# Minibinder against a YjbQ family protein from Thermoprotei

## Starting design

The target was a YjbQ family protein from Thermoprotei, and the binder was a single chain of 63 residues. Structures and binding effects on this page were inferred by computation; none was observed in an experiment.

Target sequence: MVTLITLESCGKGVYDITPRILEIVEKSGKNDGVVVVSSLSPLTAIITIEYESRLLGDLLKLIDELPVKDPYLQISLFPRSIALPLVNGDLELGSFQQVALLDLNADKGERKVGVTIL

Starting binder sequence: EIVDVNPPDAKYRATILVKMPNGKWRPYIAYIKSEAIKPGSKITALINGEEYEAEVTEREELQ

The two are predicted to dock like this:
């Protein structure tokens, strides 16, 4: 069963979805397994990153400075889905790391993310 | 108190613990301006338009 996260994007950016994922996990009653997080909108990807504003700015600058300017090519460098261990009701991530949606769309609007708990 | 965790003129880099919907606390890095927000302060973190309980655990002054 895939549970959907719908989020309102303000355009190109990086959006922390960890709390939304953990809400879905909590409501599922599952404590151990694998959580698969999938971007379901064009020009989006799922990454794990230390979610602090200066690093996020550097990531977006790095992408802007790529030799190729086509966002459909740029987004292909990042995963559409990631799989994370679920242990004792929590996601196994590095310290200060969160799960985020990378969004290369210029326009604001709705984006969709799928959460699958195995 | 709701705190802007990324003001353009931040003076401090802080570690905060944010309470997740599963009741567990996750560490984040926040940039803060207010001198009144210090280790032990209870704040509200805004993540993608939603409010979460948070507590400051460490703070360092930016150069």
């Amino acid at each position: 069963m895939v549970t959907l996260i719908t989020l309102e994007s303000c355009g190109k950016g990086v959006y922390d979805i960890t709390p939304r994922i953990l809400e879905i996990v909590e409501k599922s009653g599952k404590n151990d397994g694998v959580v698969v997080v999938s971007s379901l909108s064009p020009l989006t990807a799922i990454i794990t990153i230390e979610y602090e504003s200066r690093l996020l700015g550097d990531l977006l600058k790095l992408i802007d400075e790529l030799p190729v300017k086509d966002p459909y090519l740029q987004i292909s460098l990042f995963p559409r889905s990631i799989a994370l261990p679920l242990v004792n009701g929590d996601l196994e991530l590095g310290s200060f790391q969160q799960v985020a949606l990378l969004d290369l769309n210029a326009d604001k609007g709705e984006r969709k993310v799928g959460v699958t708990i195995l | 108190e709701i705190v802007d965790v990324n003001p353009p003129d931040a003076k401090y880099r802080a570690t905060i613990l944010v309470k997740m919907p599963n009741g567990k606390w996750r560490p984040y890095i926040a940039y803060i301006k207010s001198e009144a927000i210090k280790p032990g302060s209870k704040i509200t973190a805004l993540i993608n338009g939603e409010e979460y309980e948070a507590e400051v655990t460490e703070r360092e002054e930016l150069q």

The starting design sat across three neighboring parts of the target. Binder Met20, Pro21, Asn22 and Ile47 met a helix through target Pro19, Leu22, Glu23 and Glu26. Binder Lys24 and Arg26 faced the loop around target Asn88 to Asp90, where Asp90 adds negative charge, and Arg26 also reached Gln97 and Gln98. Binder Thr15, Pro27 and Ile29 lay against target Phe96. At the other edge, binder Asn6, Tyr28 and Tyr31 approached target Asp16 and the stretch from Tyr51 to Arg54.

## p.Asn22Leu + p.Lys24Tyr + p.Ile47Leu

This candidate changed three contact residues. Loop residue Asn22 touched target Leu22 and Glu26 and hydrogen-bonded to the backbone of Gly89. Lys24, on a strand, hydrogen-bonded to the backbone of Asn88 and lay against Asp90. Ile47 rested on Asp16 and Pro19.

When introduced into this binder, the three mutations were predicted to impair binding to the target severely, so the best design so far stayed as it was. The model could not place the complex reliably, and no new contacts can be read. One plausible factor is that Leu22 and Tyr24 could not replace the polar contacts of Asn and Lys.

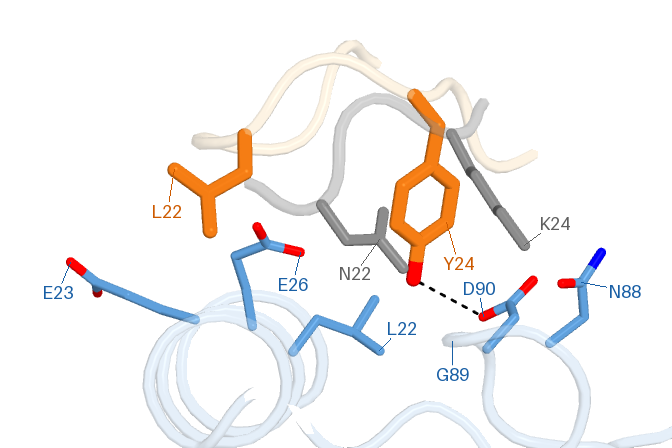
p.Asn22Leu and p.Lys24Tyr, with old side chains in gray, new ones in orange and target residues, including Leu22, Glu26, Gly89 and Asp90, in blue. Only one of the repeated predictions is pictured each time, with dashes for its possible hydrogen bonds; a bond that most other predictions lack is treated as absent in the text.

## p.Asn22Phe + p.Tyr28His + p.Tyr52Phe

Asn22 was changed again, now to a large aromatic. Tyr28, mid-strand, hydrogen-bonded to target Asp16 and also touched Tyr51 and Gln98. Tyr52 lay against Pro19.

In the event of these mutations, affinity for the target would probably decrease, and by a large amount; none was kept. Phe22 touched Glu23 and Glu26 but lost Leu22 and the Gly89 backbone. His28 kept only Gln98, and Phe52 made slight contact with Pro19. Binder Lys24 gained a salt bridge with Asp90, which evidently did not compensate. The smaller His28 leaving Asp16 and Tyr51 may have contributed.

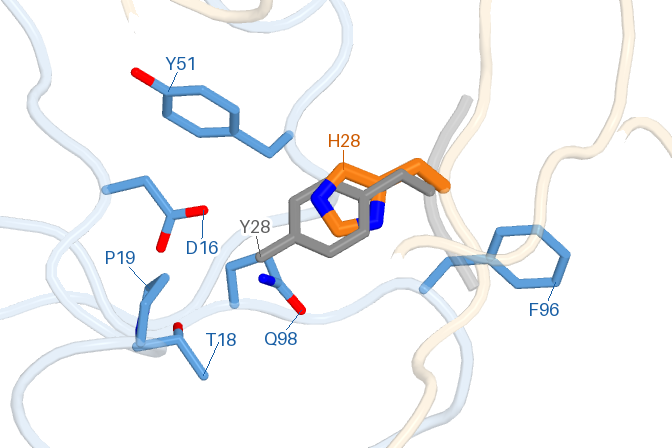
p.Tyr28His beside target residues including Asp16, Tyr51 and Gln98.

## p.Ile29Ala + p.Asn48Asp + p.Tyr52Glu

In the best design so far, strand residue Ile29 touched target Glu52 and Phe96. Loop residue Asn48 hydrogen-bonded to the backbone of Asp16, and Tyr52 covered Pro19.

This variant's engagement with the target likely faded, a plain loss in the prediction, and the mutations were dropped. Asp48 kept the bond to the Asp16 backbone and added contacts with Tyr51, including a hydrogen bond. Ala29 no longer reached Phe96, Glu52 had no lasting contact, and binder Ile47 shifted from Asp16 and Pro19 to Tyr51. The likely cost was nonpolar contact, though the three changes cannot be separated.

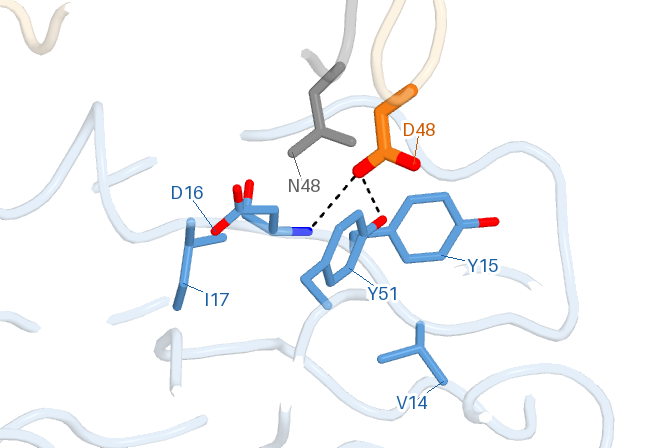
p.Asn48Asp with target residues including Tyr15, Asp16 and Tyr51.

## p.Lys33Leu + p.Ser34Lys + p.Glu50Val

Lys33 and Ser34 sat in a loop and Glu50 on a strand. None had a lasting contact with the target.

Swapped into the running best, this set was not predicted to alter binding to the target appreciably, and it was not carried forward. The new Leu33, Lys34 and Val50 made no lasting contacts either. That probably explains the flat result, even though the mutations changed both charge and polarity.

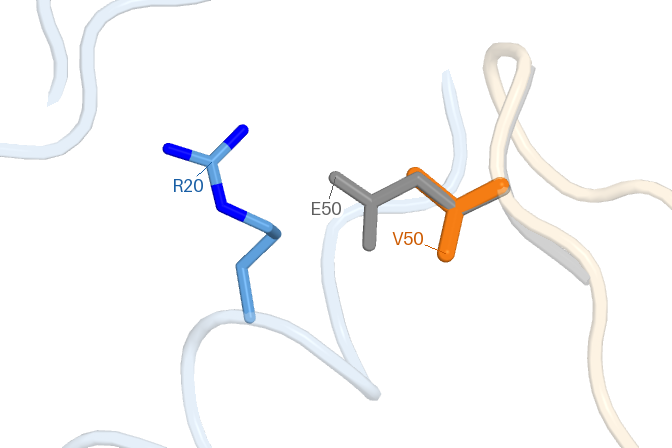
p.Glu50Val, with target Arg20 drawn nearby.

## p.Glu61Asp

This single mutation lay near the end of the binder's last strand. Glu61 did not touch the target.

The interface with the target was plausibly as stable as before, and the best design so far was unchanged. Asp61 was also out of contact. The mutation shortened the side chain but kept its negative charge, so little difference would be expected from a residue outside the interface.

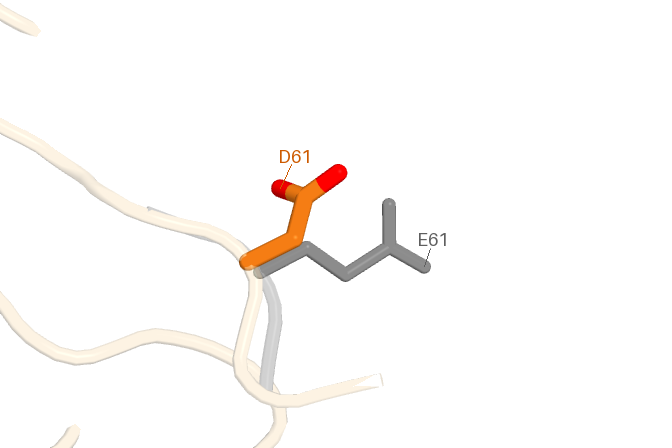
p.Glu61Asp, with no target residue close enough to be drawn.

## p.Asn6Val + p.Ala10Gly + p.Lys19Leu

Asn6, in a loop near the binder's start, hydrogen-bonded to target Ser53 and lay against it. Ala10, in the same loop, made only marginal contact with Arg54. Lys19, on a strand, touched nothing on the target.

With this set applied, contact with the target was expected to strengthen, a plain gain. All three mutations were carried forward. Val6 spread over target Tyr51, Glu52 and Ser53, while Gly10 and Leu19 had no lasting contact. Elsewhere, binder Asn22 left Glu26 and Asn48 lost its hydrogen bond to the Asp16 backbone. The broader nonpolar contact of Val6 may have helped, but the set does not show which mutation mattered.

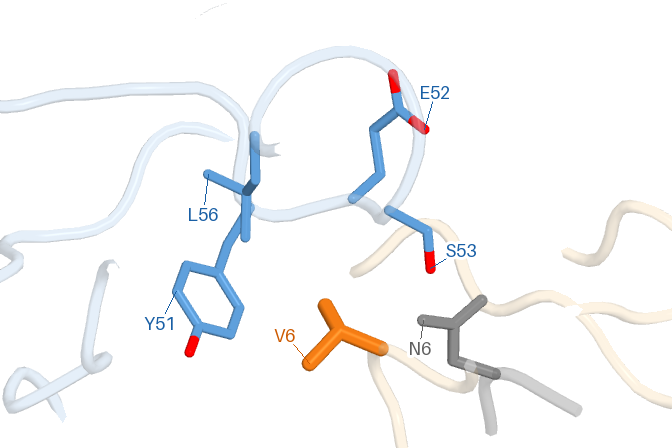
p.Asn6Val near target Tyr51, Glu52, Ser53 and Leu56, with the old binder laid onto the new pose.

## p.Asn22Asp + p.Tyr28Arg + p.Ile47Leu

Asn22 now touched target Leu22 and still bonded to the Gly89 backbone. Tyr28 kept its contacts with Asp16, Tyr51 and Gln98, and Ile47 lay against Asp16 and Pro19.

When introduced into this binder, the set was predicted to impair binding to the target, with a large drop, and it was discarded. Asp22 lost the Gly89 bond and stood close to target Asp90, which has the same charge. Arg28 formed a salt bridge with Asp16 but gave up Tyr51, and Leu47 had no lasting contact. Repulsion between the two acids is one likely contributor.

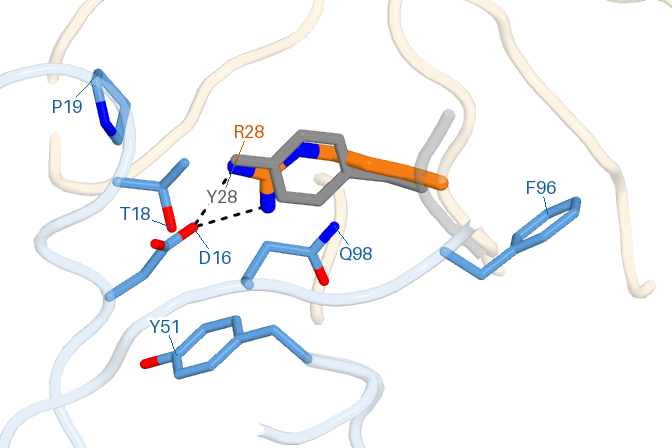
p.Tyr28Arg with target residues including Asp16, Tyr51 and Gln98.

## p.Asn22Gln + p.Lys24Arg + p.Arg26Leu

All three positions faced the loop around Asp90. Asn22 and Lys24 bonded to the backbones of target Gly89 and Asn88. Arg26 was the busiest of the three, with a salt bridge to Asp90, hydrogen bonds to Gln98 and the Gln97 backbone, and contact with Thr18.

In the event of these mutations, affinity for the target would probably decrease, a plain loss, so the best design so far remained. Gln22 hydrogen-bonded to Asp90 and Arg24 formed a salt bridge with it. Leu26 only grazed Thr18, Leu22 and Gln98. A nonpolar side chain cannot replace the charge and hydrogen bonds of Arg26, which may explain much of the loss.

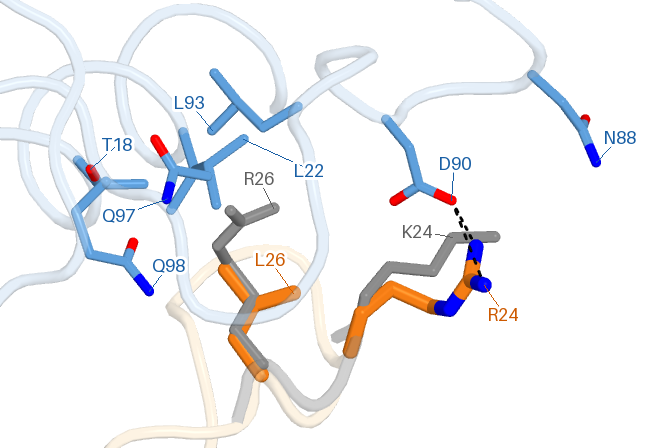
p.Arg26Leu and p.Lys24Arg among target residues including Thr18, Asp90, Gln97 and Gln98.

## p.Met20Gln + p.Lys24Gln + p.Ile29Phe

Met20, on a strand, touched target Pro19 and Leu22. Lys24 held the Asn88 backbone and lay against Asp90, and Ile29 met Glu52 and Phe96.

This variant's engagement with the target likely faded, again plainly, and nothing was kept. Gln20 retained Leu22 but lost Pro19. Gln24 still touched Asp90 without the backbone bond, while Phe29 kept its old contacts and added Glu50. Polar Gln20 probably suited the greasy Pro19 and Leu22 patch less well, and Lys24's positive charge was also gone.

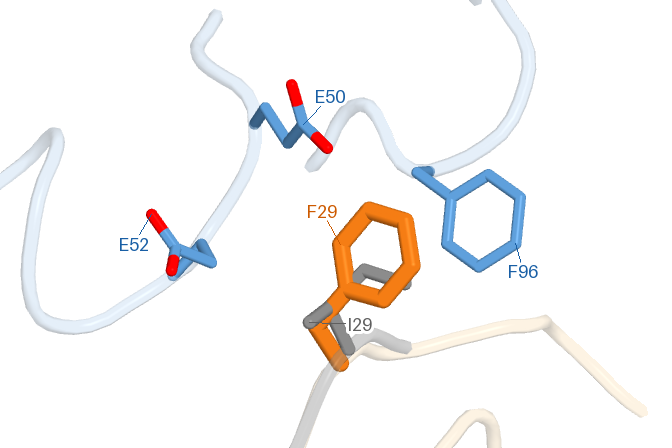
p.Ile29Phe with target Glu50, Glu52 and Phe96.

## p.Tyr52Phe

Here the Tyr52 mutation was tested alone. The residue sat on the last strand and lay against target Pro19.

Swapped into the running best, it was not predicted to alter binding to the target noticeably, and Tyr52 stayed. Phe52 made the same contact, and binder Asn48 regained its hydrogen bond to the Asp16 backbone. The aromatic ring was probably what counted here, since removing the hydroxyl group cost no listed contact.

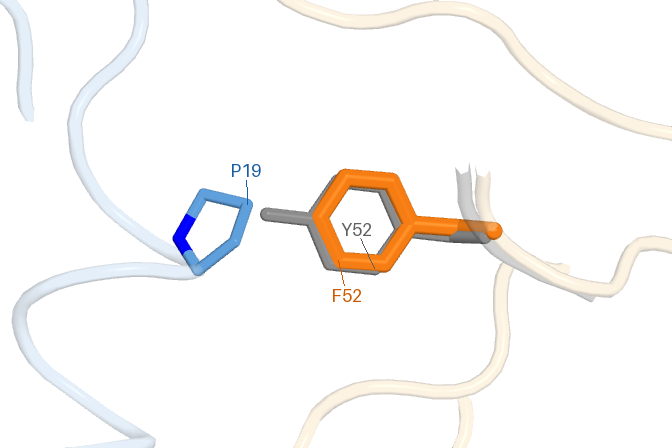
p.Tyr52Phe against target Pro19.

## p.Arg26Gln + p.Tyr28His + p.Asn48Gln

Arg26 still linked target Thr18, Asp90, Gln97 and Gln98, and Tyr28 still joined Asp16, Tyr51 and Gln98. Asn48 now rested on Tyr15.

The interface with the target was plausibly much less stable after these mutations, which were rejected. Gln26 kept only its hydrogen bond to Gln98, and His28 again kept only Gln98. Gln48 gained Asp16 and a hydrogen bond to Tyr51, yet the total was poor. Losing the positive charge opposite Asp90 and the broad contact of Tyr28 would fit this result.

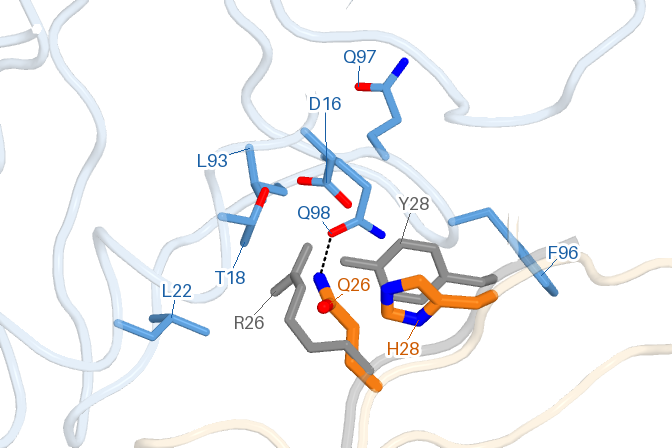
p.Arg26Gln and p.Tyr28His with target residues including Asp16, Thr18, Gln97 and Gln98.

## p.Lys24Glu + p.Tyr28Ile + p.Ile29Met

Three residues along one strand were changed. Lys24 touched Asp90 and the Asn88 backbone, Tyr28 bonded to Asp16 and touched Tyr51 and Gln98, and Ile29 lay on Glu52 and Phe96.

With these mutations applied, contact with the target was expected to weaken greatly, and the best design so far stood. The complex had no dependable modelled position, so the new contacts are unknown. Glu24 would have brought negative charge toward Asp90, a probable part of the problem.

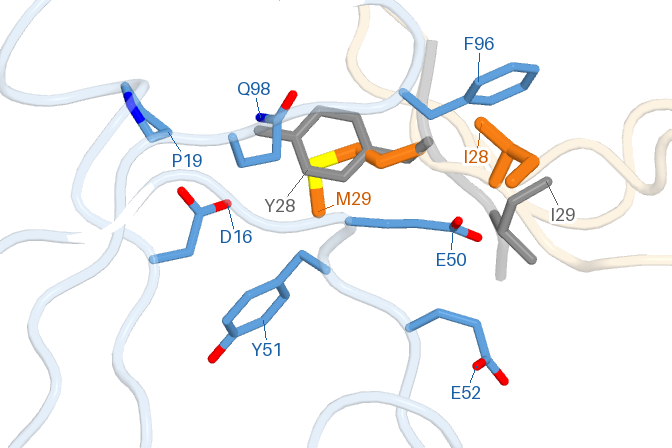
p.Tyr28Ile and p.Ile29Met with target residues including Asp16, Tyr51, Glu52 and Phe96.

## p.Pro7Glu

Pro7 sat in the early loop, where its backbone hydrogen-bonded to target Ser53.

When introduced into this binder, p.Pro7Glu was predicted to improve binding to the target plainly, and it was carried forward. Glu7 kept the same backbone bond. Its neighbor Val5 now touched Tyr51, and the Pro8 backbone bonded to Arg54. Against that, Val6 kept only Tyr51, and Ile47 left Pro19. The Glu side chain itself had no listed contact, so the contacts do not settle why the candidate improved.

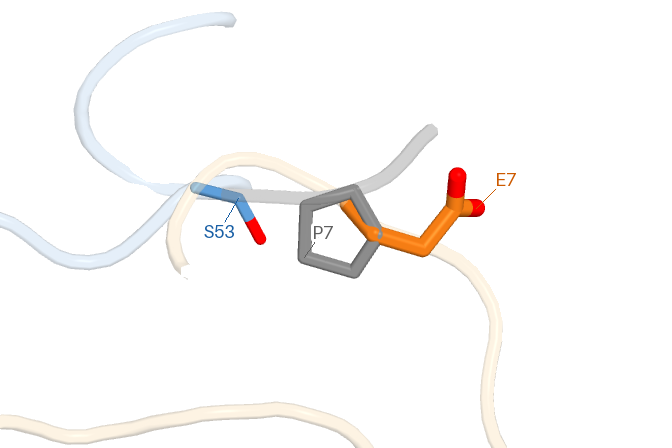
p.Pro7Glu beside target Ser53.

## p.Val5Ile

Val5, just before that loop segment, rested on target Tyr51.

In the event of p.Val5Ile, affinity for the target would probably stay put, and Val5 was retained. Ile5 lay against Tyr51 just as Val5 had. Both side chains are nonpolar and branched, so the extra carbon apparently added little.

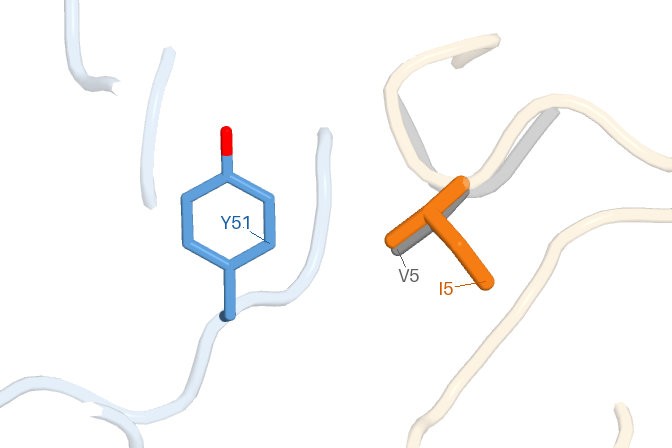
p.Val5Ile with target Tyr51.

## p.Thr15Val + p.Pro21Lys + p.Arg26Gly

Strand residue Thr15 touched target Phe96. Pro21 lay on Pro19 and Glu23, and Arg26 held its full set of contacts with Thr18, Asp90, Gln97 and Gln98.

This variant's engagement with the target likely faded, with a large loss, and the mutations were abandoned. Val15 kept Phe96 and Lys21 kept Glu23, but Gly26 touched nothing steadily. Lys24 formed a salt bridge with Asp90, which did not rescue the candidate. Glycine has no side chain to replace Arg26's contacts, the most likely single reason.

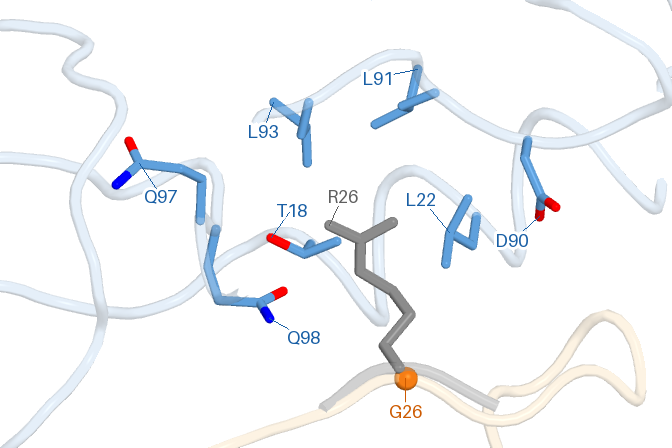
p.Arg26Gly among target residues including Thr18, Asp90, Gln97 and Gln98.

## p.Ile29Asn

This candidate changed only Ile29, which lay against target Glu52 and Phe96.

Swapped into the running best, the mutation was not predicted to alter binding to the target appreciably, and Ile29 stayed. Asn29 kept Phe96, lost Glu52 and hydrogen-bonded to Glu50. Ile47 returned to Pro19 and Asn48 bonded to Tyr51, while the Pro8 backbone lost Arg54. The new polar contacts may have offset the lost ones.

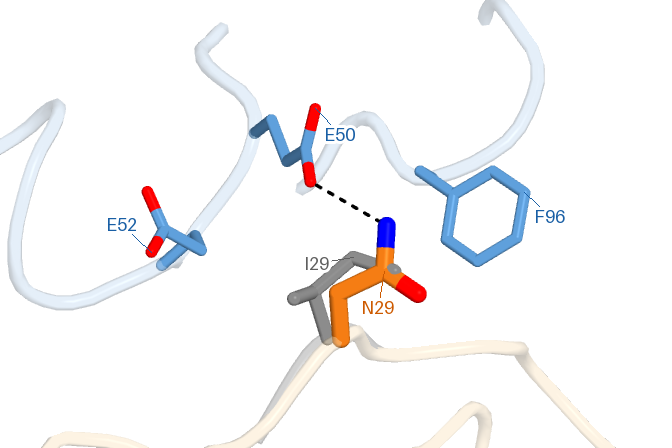
p.Ile29Asn with target Glu50, Glu52 and Phe96.

## p.Arg26Phe + p.Pro27Ile + p.Ile29Met

Arg26 again made its charged and polar contacts. Next to it, Pro27 touched target Phe96 and its backbone bonded to Gln98. Ile29 lay on Glu52 and Phe96.

The interface with the target was plausibly far less stable after this change, and nothing was kept. Phe26 touched Thr18 and Leu22 but lost Asp90, Gln97 and Gln98. Ile27 preserved Pro27's contacts, while Met29 lost Phe96. Phe26 offered nonpolar surface where Arg had provided charge, a probable cause of the drop.

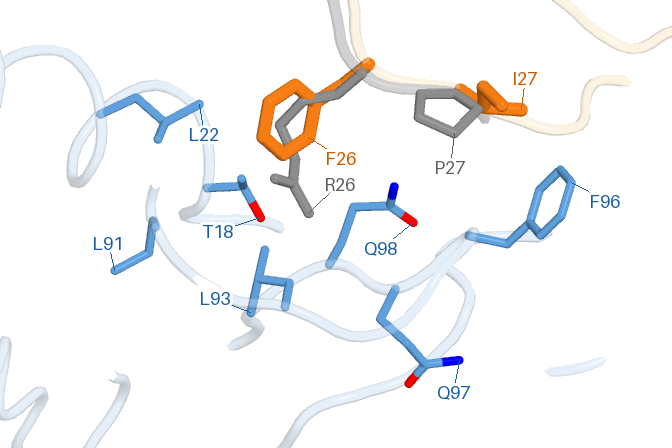
p.Arg26Phe and p.Pro27Ile with target residues including Thr18, Leu22, Phe96 and Gln98.

## p.Val6Asn + p.Pro27Phe + p.Ala30Val

This set returned position 6 to its original Asn. Val6 touched only target Tyr51 by this stage. Pro27 met Phe96 and, through its backbone, Gln98. Ala30 had no lasting contact.

With the set applied, contact with the target was expected to strengthen plainly, and all three mutations were carried forward. Asn6 still lay on Tyr51 and now hydrogen-bonded to it. Phe27 touched Ser95 as well as Phe96 and kept the backbone bond, while Val30 remained out of contact. Added aromatic contact at Phe96 is one possible reason, but the mutations were not separated.

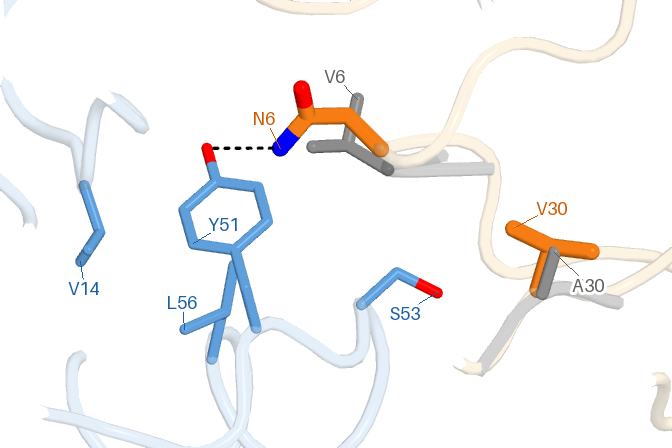
p.Val6Asn and p.Ala30Val near target Val14, Tyr51, Ser53 and Leu56.

## p.Leu19Lys + p.Phe27Pro + p.Glu50Val

Two of these mutations restored starting residues. Leu19 and Glu50 had no lasting contact, whereas Phe27 lay on target Ser95 and Phe96 and made a backbone bond to Gln98.

When introduced into this binder, the set was predicted to have no clear effect on binding to the target, so the best design so far was retained. Pro27 lost Ser95 but kept Phe96 and the backbone bond. Lys19 and Val50 stayed out of contact. The small loss at Ser95 apparently mattered little, though the other mutations could have masked a cost.

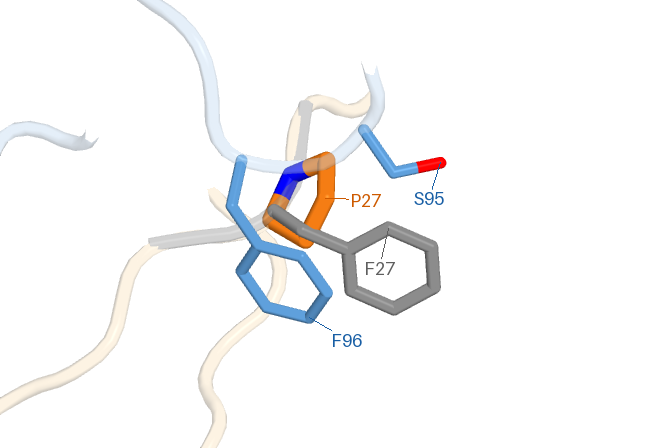
p.Phe27Pro with target Ser95 and Phe96.

## The design at the end of the series

The best design overall was the candidate that combined p.Ala10Gly, p.Lys19Leu, p.Pro7Glu, p.Pro27Phe and p.Ala30Val with the original Asn6. It was predicted to bind far better than the starting design, and its modelled interface was confident.

Final binder sequence: EIVDVNEPDGKYRATILVLMPNGKWRFYIVYIKSEAIKPGSKITALINGEEYEAEVTEREELQ

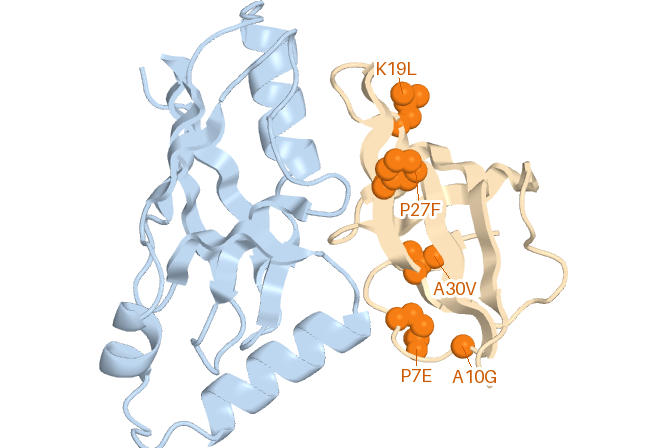
The whole final complex, with the target in pale blue, the binder in pale orange and the side chains that differ from the start as orange spheres.

## What this target wants from a binder

The predictions favored a polar, partly charged strand flanked by nonpolar contacts. Arg26 stood out: Leu, Gln, Gly and Phe all appeared in losing sets. It bonded to target Gln98 and the Gln97 backbone throughout, although its salt bridge with Asp90 was absent from the final model. Tyr28 was similar, with His, Arg and Ile all in sets that lost heavily. An aromatic that can also hydrogen-bond suited Asp16, Tyr51 and Gln98.

Near Asp90, the predictions favored Asn22 and a positively charged Lys24. Acidic residues there were best avoided, and nonpolar replacements also came in losing sets. Even Gln22 and Arg24 failed, but alongside the loss of Arg26.

Against the helix, Met20, Pro21 and Ile47 supplied nonpolar contact, and their replacements appeared only in losing sets. Position 52 accepted Phe in place of Tyr when tested alone, while Glu came in a losing set. Position 29 was more forgiving than it looked, since Asn alone was neutral.

In the early loop, Glu7 was the one gain isolated to a single mutation. Val5 and Ile5 were equivalent, and position 6 worked with Val or Asn. Phe27 was compatible with the best design, but its own benefit stayed unproven. Positions 33, 34, 50 and 61 lay outside the interface, and the changes tried there made little predicted difference.